# Fitting a nanobody to the charged surface of YjcF

How does a binder cover a surface where opposite charges sit close together, with hydrophobic side chains and exposed backbone between them? Each polar group it buries gives up water and needs a new partner, and a charge that suits one neighbour may repel the next. That is the problem posed by this site on the putative N-acetyltransferase YjcF from Planctomycetia. All structures and outcomes here come from computational prediction, with no binding measured.

The target sequence: MEFVTIQWCTPLYQEALDLRHEVLRKPLGISFSPEDLDAEHSDRHFGVTVDGVLVATLSARPLDGGAVKFRQMAVAPEHQNKGIGAFLMRNAEELLGDSGVRSFRLHAREEATGFYEKLGYQNVDAPFVEVGIPHQAMQKHVGA

The starting nanobody (VHH): EVQLVESGGGLVQAGGSLRLSCVASGIDISFDTMAWYRQPPGNERDWVATIKGTITDYADSVKGRFTVSRDNAKNTLYLQMNSLEPEDTATYYCWDIDELIWGQGTLVTVSS

The predicted pose of the binder on its target:
């Protein structure tokens, strides 16, 4: 499996959008808005390919103060529970850390917090509901 | 300086209405996940409502009575509270869940 960067508004980015739709949006019956997609032009986009096929994707949005928020984690169903999500996260964190990022944030579905805890993330503040699903804000700091 | 400042709280009779505002400065909240929480006297902070883009979610206890909204041109989050009950008495907080910043809170007291 290979870690890749994805350029915004390319054929590979369209593959990432399709994967996010199938995994994240279609089960909830929602679609991306054009405004939400336009906001992604400044985001960093990453993926994992297996035999040249995109099987996982993740985006990182810059926050105030130099932190990033990971968003839109999606792993193709047939590749889930095989360590691909962790591989994607570790490589994205390493690449962003090489460029100076020291704080990583995300919003996890409550059923998924255990996955992020194993990657060194901790719950922050209180739970909330987003798109009808209980969520938890989580954060990881990497050393100076 | 990055901050969220709530206003619009006060004393209101049961059945009344209030509109709370949360003005953000130092950050743009347009694409952030924003929420309202409330802390009743002597109790823990409870989730009230979440807004992300145009998608909103509400706690069961406030559905149909409260409406969260956002005016991106004013960088302001709102909570319209109708049909207020004494059980709605609390300090109300806004939270930017992306930037992890809380407001200082505004007190709402609903008298019977």
């Amino acid at each position: 499996m290979e870690f890749v960067t994805i350029q915004w508004c390319t054929p590979l980015y369209q593959e990432a959008l399709d994967l996010r739709h199938e995994v994240l949006r279609k089960p909830l019956g929602i679609s991306f808005s054009p405004e939400d997609l336009d906001a992604e032009h400044s985001d960093r986009h990453f993926g994992v390919t297996v035999d040249g096929v995109l099987v996982a994707t993740l985006s990182a949005r810059p926050l105030d103060g130099g932190a990033v928020k990971f968003r839109q984690m999606a792993v193709a169903p047939e590749h889930q529970n095989k360590g691909i999500g962790a591989f994607l996260m570790r490589n994205a964190e390493e690449l962003l850390g090489d460029s100076g990022v020291r704080s990583f944030r995300l919003h996890a579905r409550e059923e998924a917090t255990g996955f992020y805890e194993k990657l060194g993330y901790q719950n922050v503040d209180a739970p909330f509901v987003e798109v009808g699903i209980p969520h938890q804000a989580m954060q990881k700091h990497v050393g100076a | 300086e990055v901050q969220l400042v709530e206003s619009g709280g006060g004393l209101v009779q049961a059945g009344g209405s209030l509109r709370l505002s949360c003005v953000a400065s130092g950050i743009d909240i347009s694409f952030d996940t924003m929420a309202w929480y409330r802390q009743p006297p002597g109790n823990e902070r409870d989730w009230v409502a979440t807004i992300k883009g145009t998608i909103t979610d509400y706690a069961d206890s406030v559905k149909g009575r409260f409406t969260v909204s956002r005016d991106n041109a004013k960088n302001t989050l709102y909570l319209q509270m109708n049909s207020l009950e004494p059980e709605d008495t609390a300090t109300y907080y806004c939270w930017d869940i992306d930037e992890l910043i809380w407001g200082q809170g505004t007190l709402v007291t609903v008298s019977s």

Numbering runs sequentially along each chain rather than by an antibody scheme. Each step mutates the current lead, initially the starting nanobody, and is judged against it.

## CDR3 and the target's strands

Step 1, Ile97→Ala, is predicted to be harmless but no help, so Ile stays. This CDR3 residue loses its packing against target His107 and Phe128 but keeps its backbone hydrogen bond to the histidine. Nearby contacts shift, and a new hydrogen bond from binder Thr33 to target Glu130 may offset some of the loss.

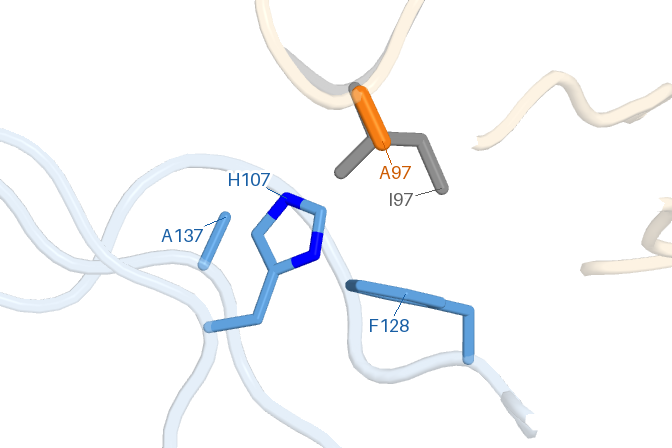
Ile97→Ala beside target His107 and Phe128, with the old side chain gray, the new one orange and target residues blue. The close-ups each come from a single predicted structure, whose polar contacts are dashed; some don't hold up in repeat predictions, and the text doesn't count them.

With Thr33→Ile/Lys52→Trp in step 2, the modelled interaction gets far weaker. In the lead, Thr33 rests on target His107 and Lys52 forms a salt bridge with target Glu130. The variant cannot be placed reliably, so crowding by the larger hydrophobic side chains is only a guess.

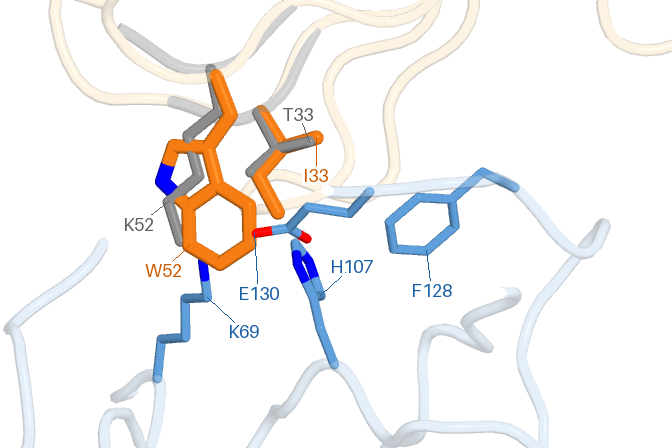
Thr33→Ile/Lys52→Trp overlaid on the lead's pose, near target Lys69, His107 and Glu130.

Step 3, Gly26→Ala/Asp98→Ser, is predicted to bind far worse, with no dependable binding mode. Gly26 only grazes target Asp64, whereas Asp98 forms a salt bridge with target Lys69 and hydrogen-bonds to target His107 and, through its backbone, Arg105. Losing the carboxylate is the likelier cause, though the mutations are not separated.

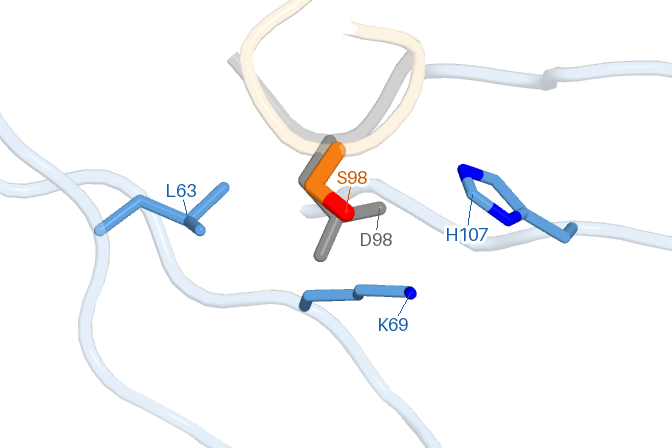
Asp98→Ser superimposed on the lead's pose, with target Leu63, Lys69 and His107.

## CDR1 and CDR2 around target Glu130

Lys52→Ser, step 4, is predicted to bind better and becomes the current lead. The CDR2 lysine pairs with target Glu130 but also lies close to the positive target residues Lys69 and Arg71. Serine holds the glutamate by a hydrogen bond instead, and relief of repulsion plausibly outweighs the lost salt bridge.

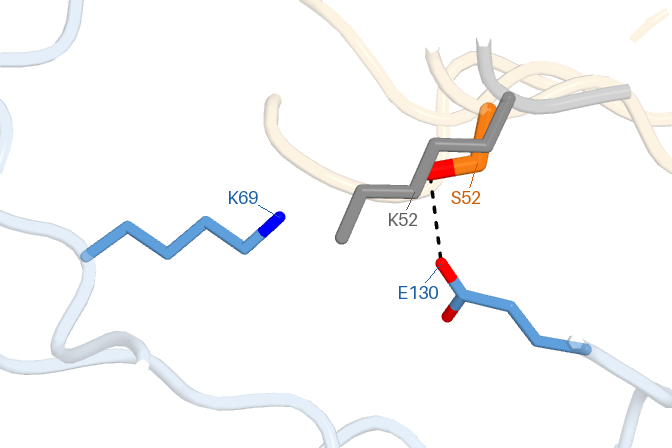
Lys52→Ser beside target Lys69 and Glu130.

Step 5 changes CDR1 with Asp28→Asn/Phe31→Leu/Thr33→Ser. The modelled interaction gets stronger, and all three are carried forward. Asn28 gains a backbone hydrogen bond to target Asp64, perhaps easier to approach without a negative charge. Position 31 moves from target Ala39 to Arg61, and binder position 33 trades packing on target His107 for a hydrogen bond to Glu130. Binder Trp95 also reaches target Phe128. No single mutation can take the credit.

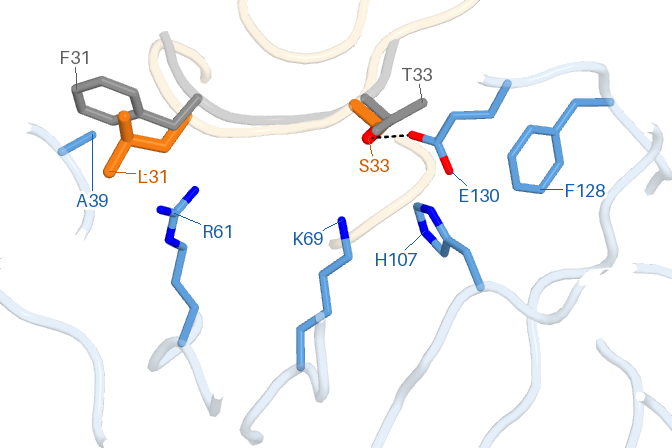
Phe31→Leu/Thr33→Ser among target Ala39, Arg61, His107 and Glu130.

The step 6 variant, Asn28→Asp/Ser33→Glu/Ile97→Trp, is expected to be a far weaker binder and has no settled placement. Glu33 would put an acid where serine bonds to target Glu130, and Trp97 may be too large for the space against target His107 and Phe128.

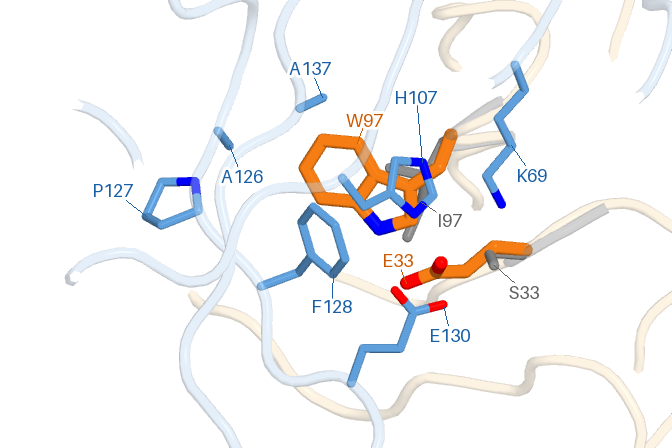
Ser33→Glu/Ile97→Trp laid onto the lead's pose, near target His107, Phe128 and Glu130.

## The target's basic side chains

Ile27→Tyr/Asp98→Gly/Leu100→Phe, in step 7, is predicted to be very harmful, and no reliable complex emerges. Glycine cannot keep the salt bridge to target Lys69. Aromatic rings also replace the aliphatic contacts of Ile27 with target Asp64 and of Leu100 with target Arg105 and Val124, so the blame may be shared.

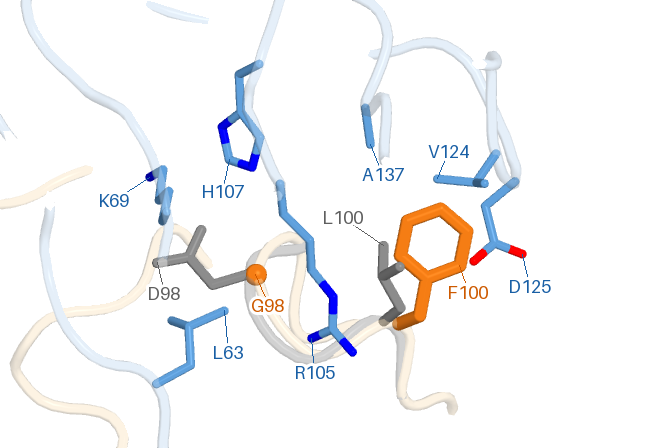
Asp98→Gly/Leu100→Phe overlaid on the lead's pose, with target Lys69, Arg105 and Val124.

Step 8, Ser52→Arg, leaves predicted binding about the same, and Ser stays. Arginine still lies against target Glu130 but loses the hydrogen bond and approaches the like-charged target Arg71, while CDR1 loses contacts with target Asp64 and Arg61. The contacts do not explain this tolerance. Positive charge at 52 is evidently not always costly, so lysine's closeness to target Lys69 may have mattered in step 4.

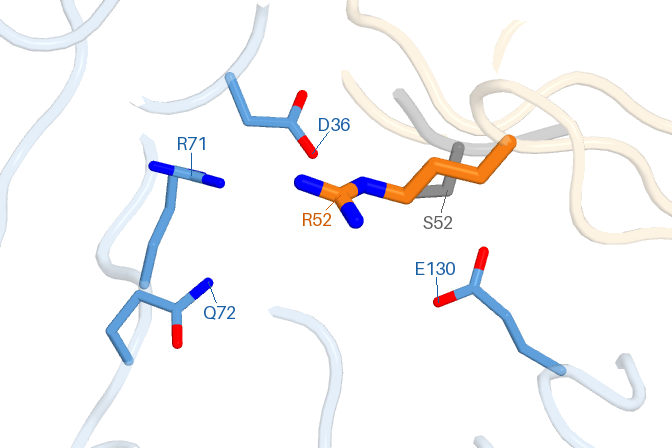
Ser52→Arg among target Asp36, Arg71 and Glu130.

## CDR2 and the target's exposed backbone

After Asn28→Thr/Leu31→Tyr/Asp57→Met in step 9, the nanobody is predicted to bind far worse, and its position is uncertain. In the lead, Asp57 hydrogen-bonds to the backbone of target Val131 and Gly132, a job methionine is poorly equipped for. The CDR1 mutations could also disturb contacts with target Asp64 and Arg61.

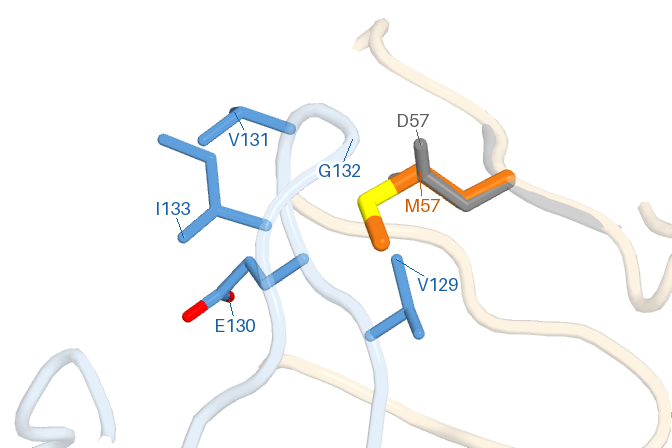
Asp57→Met superimposed on the lead's pose, along target Val129 to Ile133.

Step 10 brings Asn28→Gln/Ser33→Arg/Thr50→Val, and the modelled interaction gets much weaker, with no trustworthy pose. Valine resembles threonine in shape but lacks the hydroxyl that bonds to the backbone of target Val129. Arg33 could in principle pair with target Glu130, but may be too long or too near target Lys69.

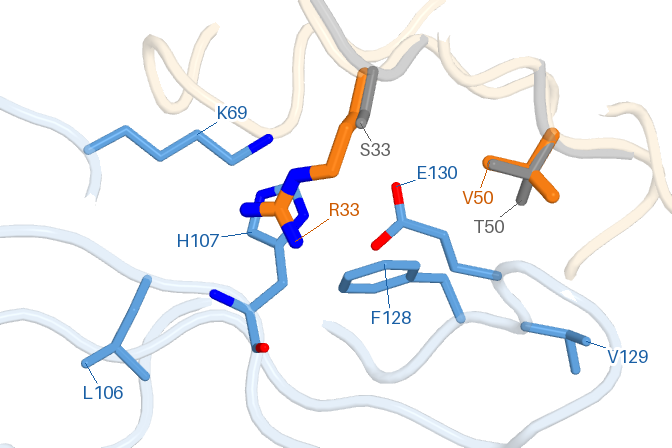
Ser33→Arg/Thr50→Val laid onto the lead's pose, near target Lys69, Val129 and Glu130.

Thr54→Val, step 11, is predicted to be harmless and is not kept. Threonine only brushes the target's Ser33 and Asp36, and valine makes no lasting contact. This hydroxyl appears to contribute little in the current lead.

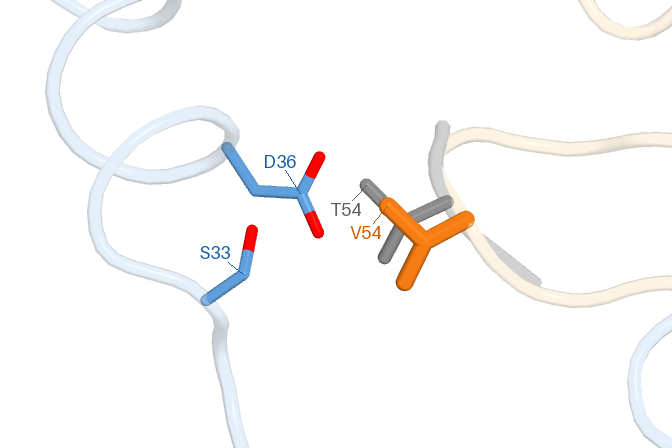
Thr54→Val beside target Ser33 and Asp36.

In step 12, Thr54→Ser/Leu100→Ile leaves the modelled interaction essentially unchanged, so the lead stands. Ser54 gains hydrogen bonds to target Ser33 and Asp36, and Ile100 covers target Arg105 and Val124 as leucine does. Elsewhere, binder Ser33 gains a bond to target Lys69 while Ile97 loses its bond to target His107. The new bonds may do little more than replace those made with water.

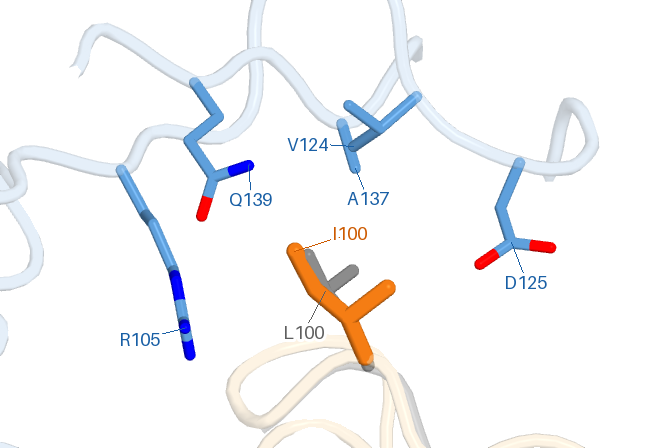
Leu100→Ile near target Arg105, Val124 and Gln139.

Step 13, Thr50→Ser/Asp57→Asn, gives what is expected to be a far weaker binder. Ser50 keeps the hydrogen bond to the backbone of target Val129. Asn57 still bonds to target Gly132, but loses the bond to Val131 and the packing on Glu130 and Val131. This points toward position 57, where a carboxylate should accept backbone NH groups better than an amide does.

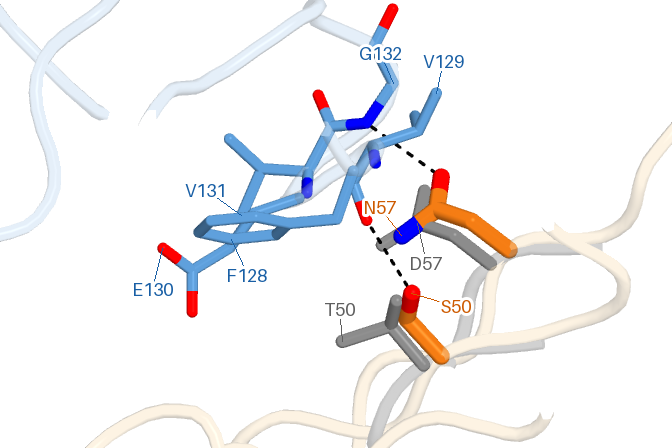
Thr50→Ser/Asp57→Asn along target Phe128 to Gly132.

## Packing on target His107 and Phe128

Asp57→Ala/Ile97→Thr is predicted to be very harmful in step 14. Ala57 touches only target Val129, with no hydrogen bonds to the adjoining loop. Thr97 stays against target Phe128 and adds a side-chain bond to His107. Since position 97 tolerates alanine, the loss of Asp57 is the stronger suspect, though a polar residue at 97 may also carry a cost.

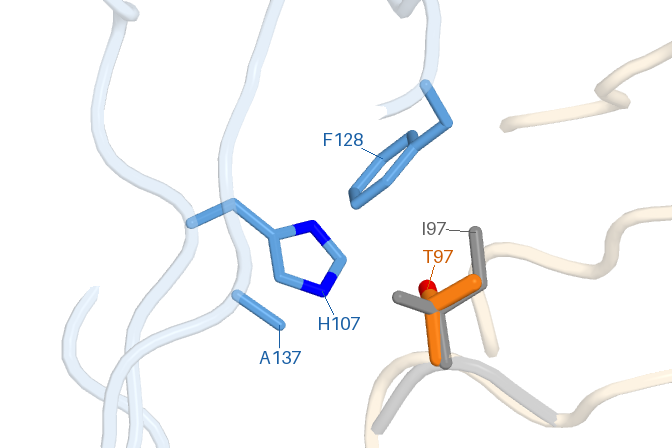
Ile97→Thr beside target His107, Phe128 and Ala137.

Step 15, Ile97→Leu, is predicted to bind worse. Leucine keeps the backbone bond to target His107 and the contact with Phe128, but no longer packs against the histidine, and binder Trp95 loses touch with target Phe128. Given the alanine result, a poorly fitting shape that disturbs its neighbours is a better explanation than missing packing alone.

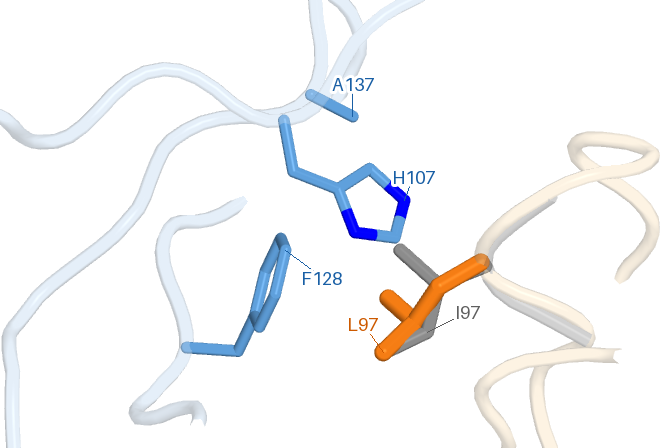
Ile97→Leu beside target His107, Phe128 and Ala137.

## Around target Arg71, Lys69 and Arg105

With Ser52→Glu/Ile55→Leu in step 16, the modelled interaction gets stronger, and the pair joins the current lead. Glu52 forms a salt bridge with target Arg71 while still lying against Glu130. Leu55 only skims target Arg25, Ile30 and Val131, where isoleucine rests on that valine. Binder Ser33 gains a hydrogen bond to target Lys69, and Thr54 one to the target's own Ser33. The new charge pair is the likeliest benefit, though it is not tested alone.

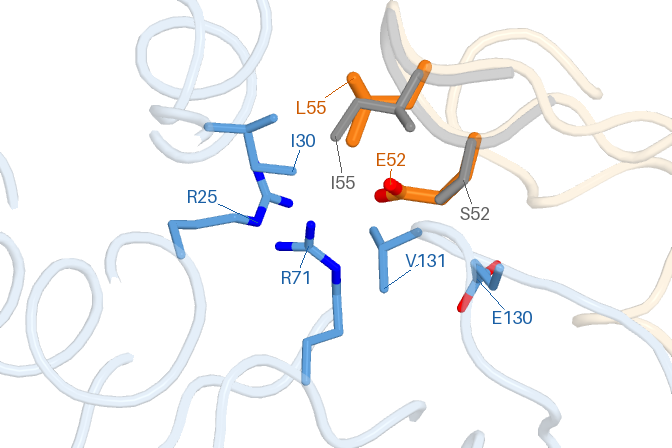
Ser52→Glu/Ile55→Leu among target Arg25, Ile30, Arg71, Glu130 and Val131.

Step 17, Leu55→Ile/Asp98→Tyr, is predicted to bind far worse, with no credible binding mode. Isoleucine at 55 is accommodated in earlier leads, so suspicion falls on Tyr98, a bulky neutral ring replacing the acid that engages target Lys69 and His107.

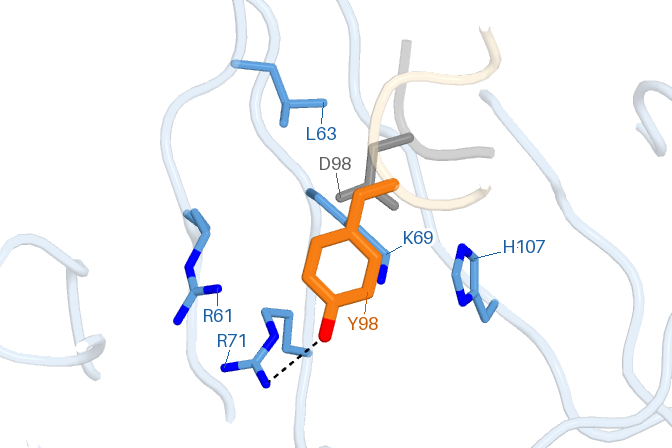
Asp98→Tyr overlaid on the lead's pose, near target Lys69, Arg71 and His107.

Ile27→Tyr/Ile97→Ser/Glu99→Phe, step 18, is expected to make a much weaker binder. Phe99 leans on target Asp64 but gives up glutamate's bond to that residue's backbone and its salt bridge with target Arg105. Tyr27 scarcely reaches target Asp64, and Ser97 swaps packing on target His107 for a side-chain hydrogen bond. The lost salt bridge may matter most, but all three mutations could contribute.

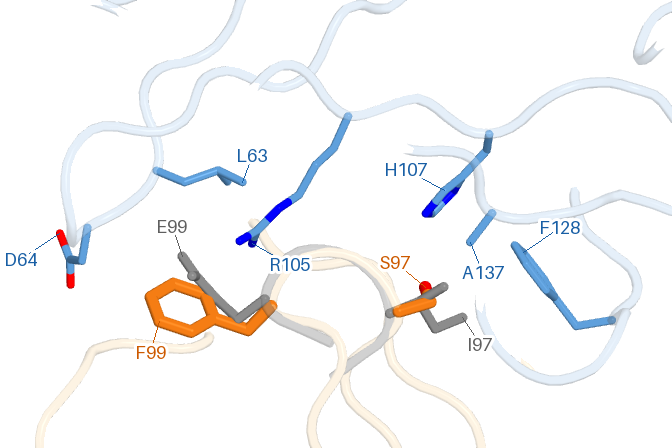
Ile97→Ser/Glu99→Phe among target Asp64, Arg105, His107 and Phe128.

## The whole interface

The best design comes from step 16 and is predicted to bind far better than the start, with a confidently modelled interface. It carries Asp28→Asn/Phe31→Leu/Thr33→Ser/Lys52→Glu/Ile55→Leu.

Its sequence: EVQLVESGGGLVQAGGSLRLSCVASGINISLDSMAWYRQPPGNERDWVATIEGTLTDYADSVKGRFTVSRDNAKNTLYLQMNSLEPEDTATYYCWDIDELIWGQGTLVTVSS

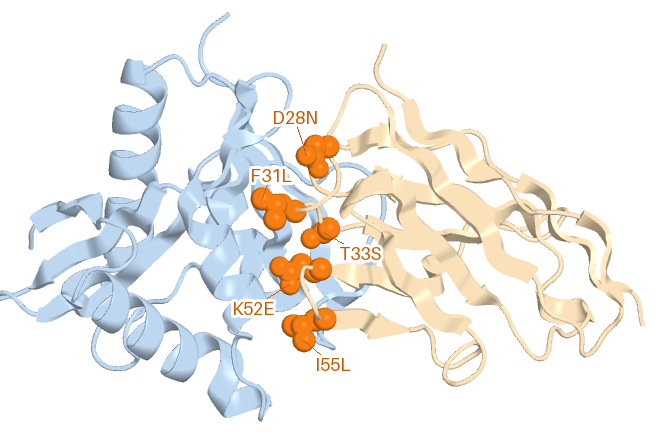
The final complex, with the target pale blue, the binder pale orange and side chains that differ from the start as orange spheres.

The predictions favor a binder that meets the target's basic residues with acids: Glu52 for target Arg71, Asp98 for target Lys69 and Glu99 for target Arg105. They also favor Asp57 and a hydroxyl at 50 against the target backbone from Val129 to Gly132. Every variant lacking Asp57 or Asp98 is predicted to bind far worse, although each carries other mutations too.

Around these anchors, the favored binder has a small hydroxyl side chain at 33, between target Lys69 and Glu130, and keeps CDR1 against target Arg61 and Asp64. Binder Tyr37, Trp47, Trp95 and Trp102 cover target Asp125 to Val129, though none is tested by mutation. Position 97 accepts Ile or Ala, position 100 appears to take Leu or Ile, and position 54 tolerates small changes.

The predictions argue against removing the anchoring acids, placing Leu at 97 and, less certainly, enlarging position 33. Aromatic substitutions appear only in variants predicted to bind far worse, so on this surface well-placed polar groups look more useful than added bulk.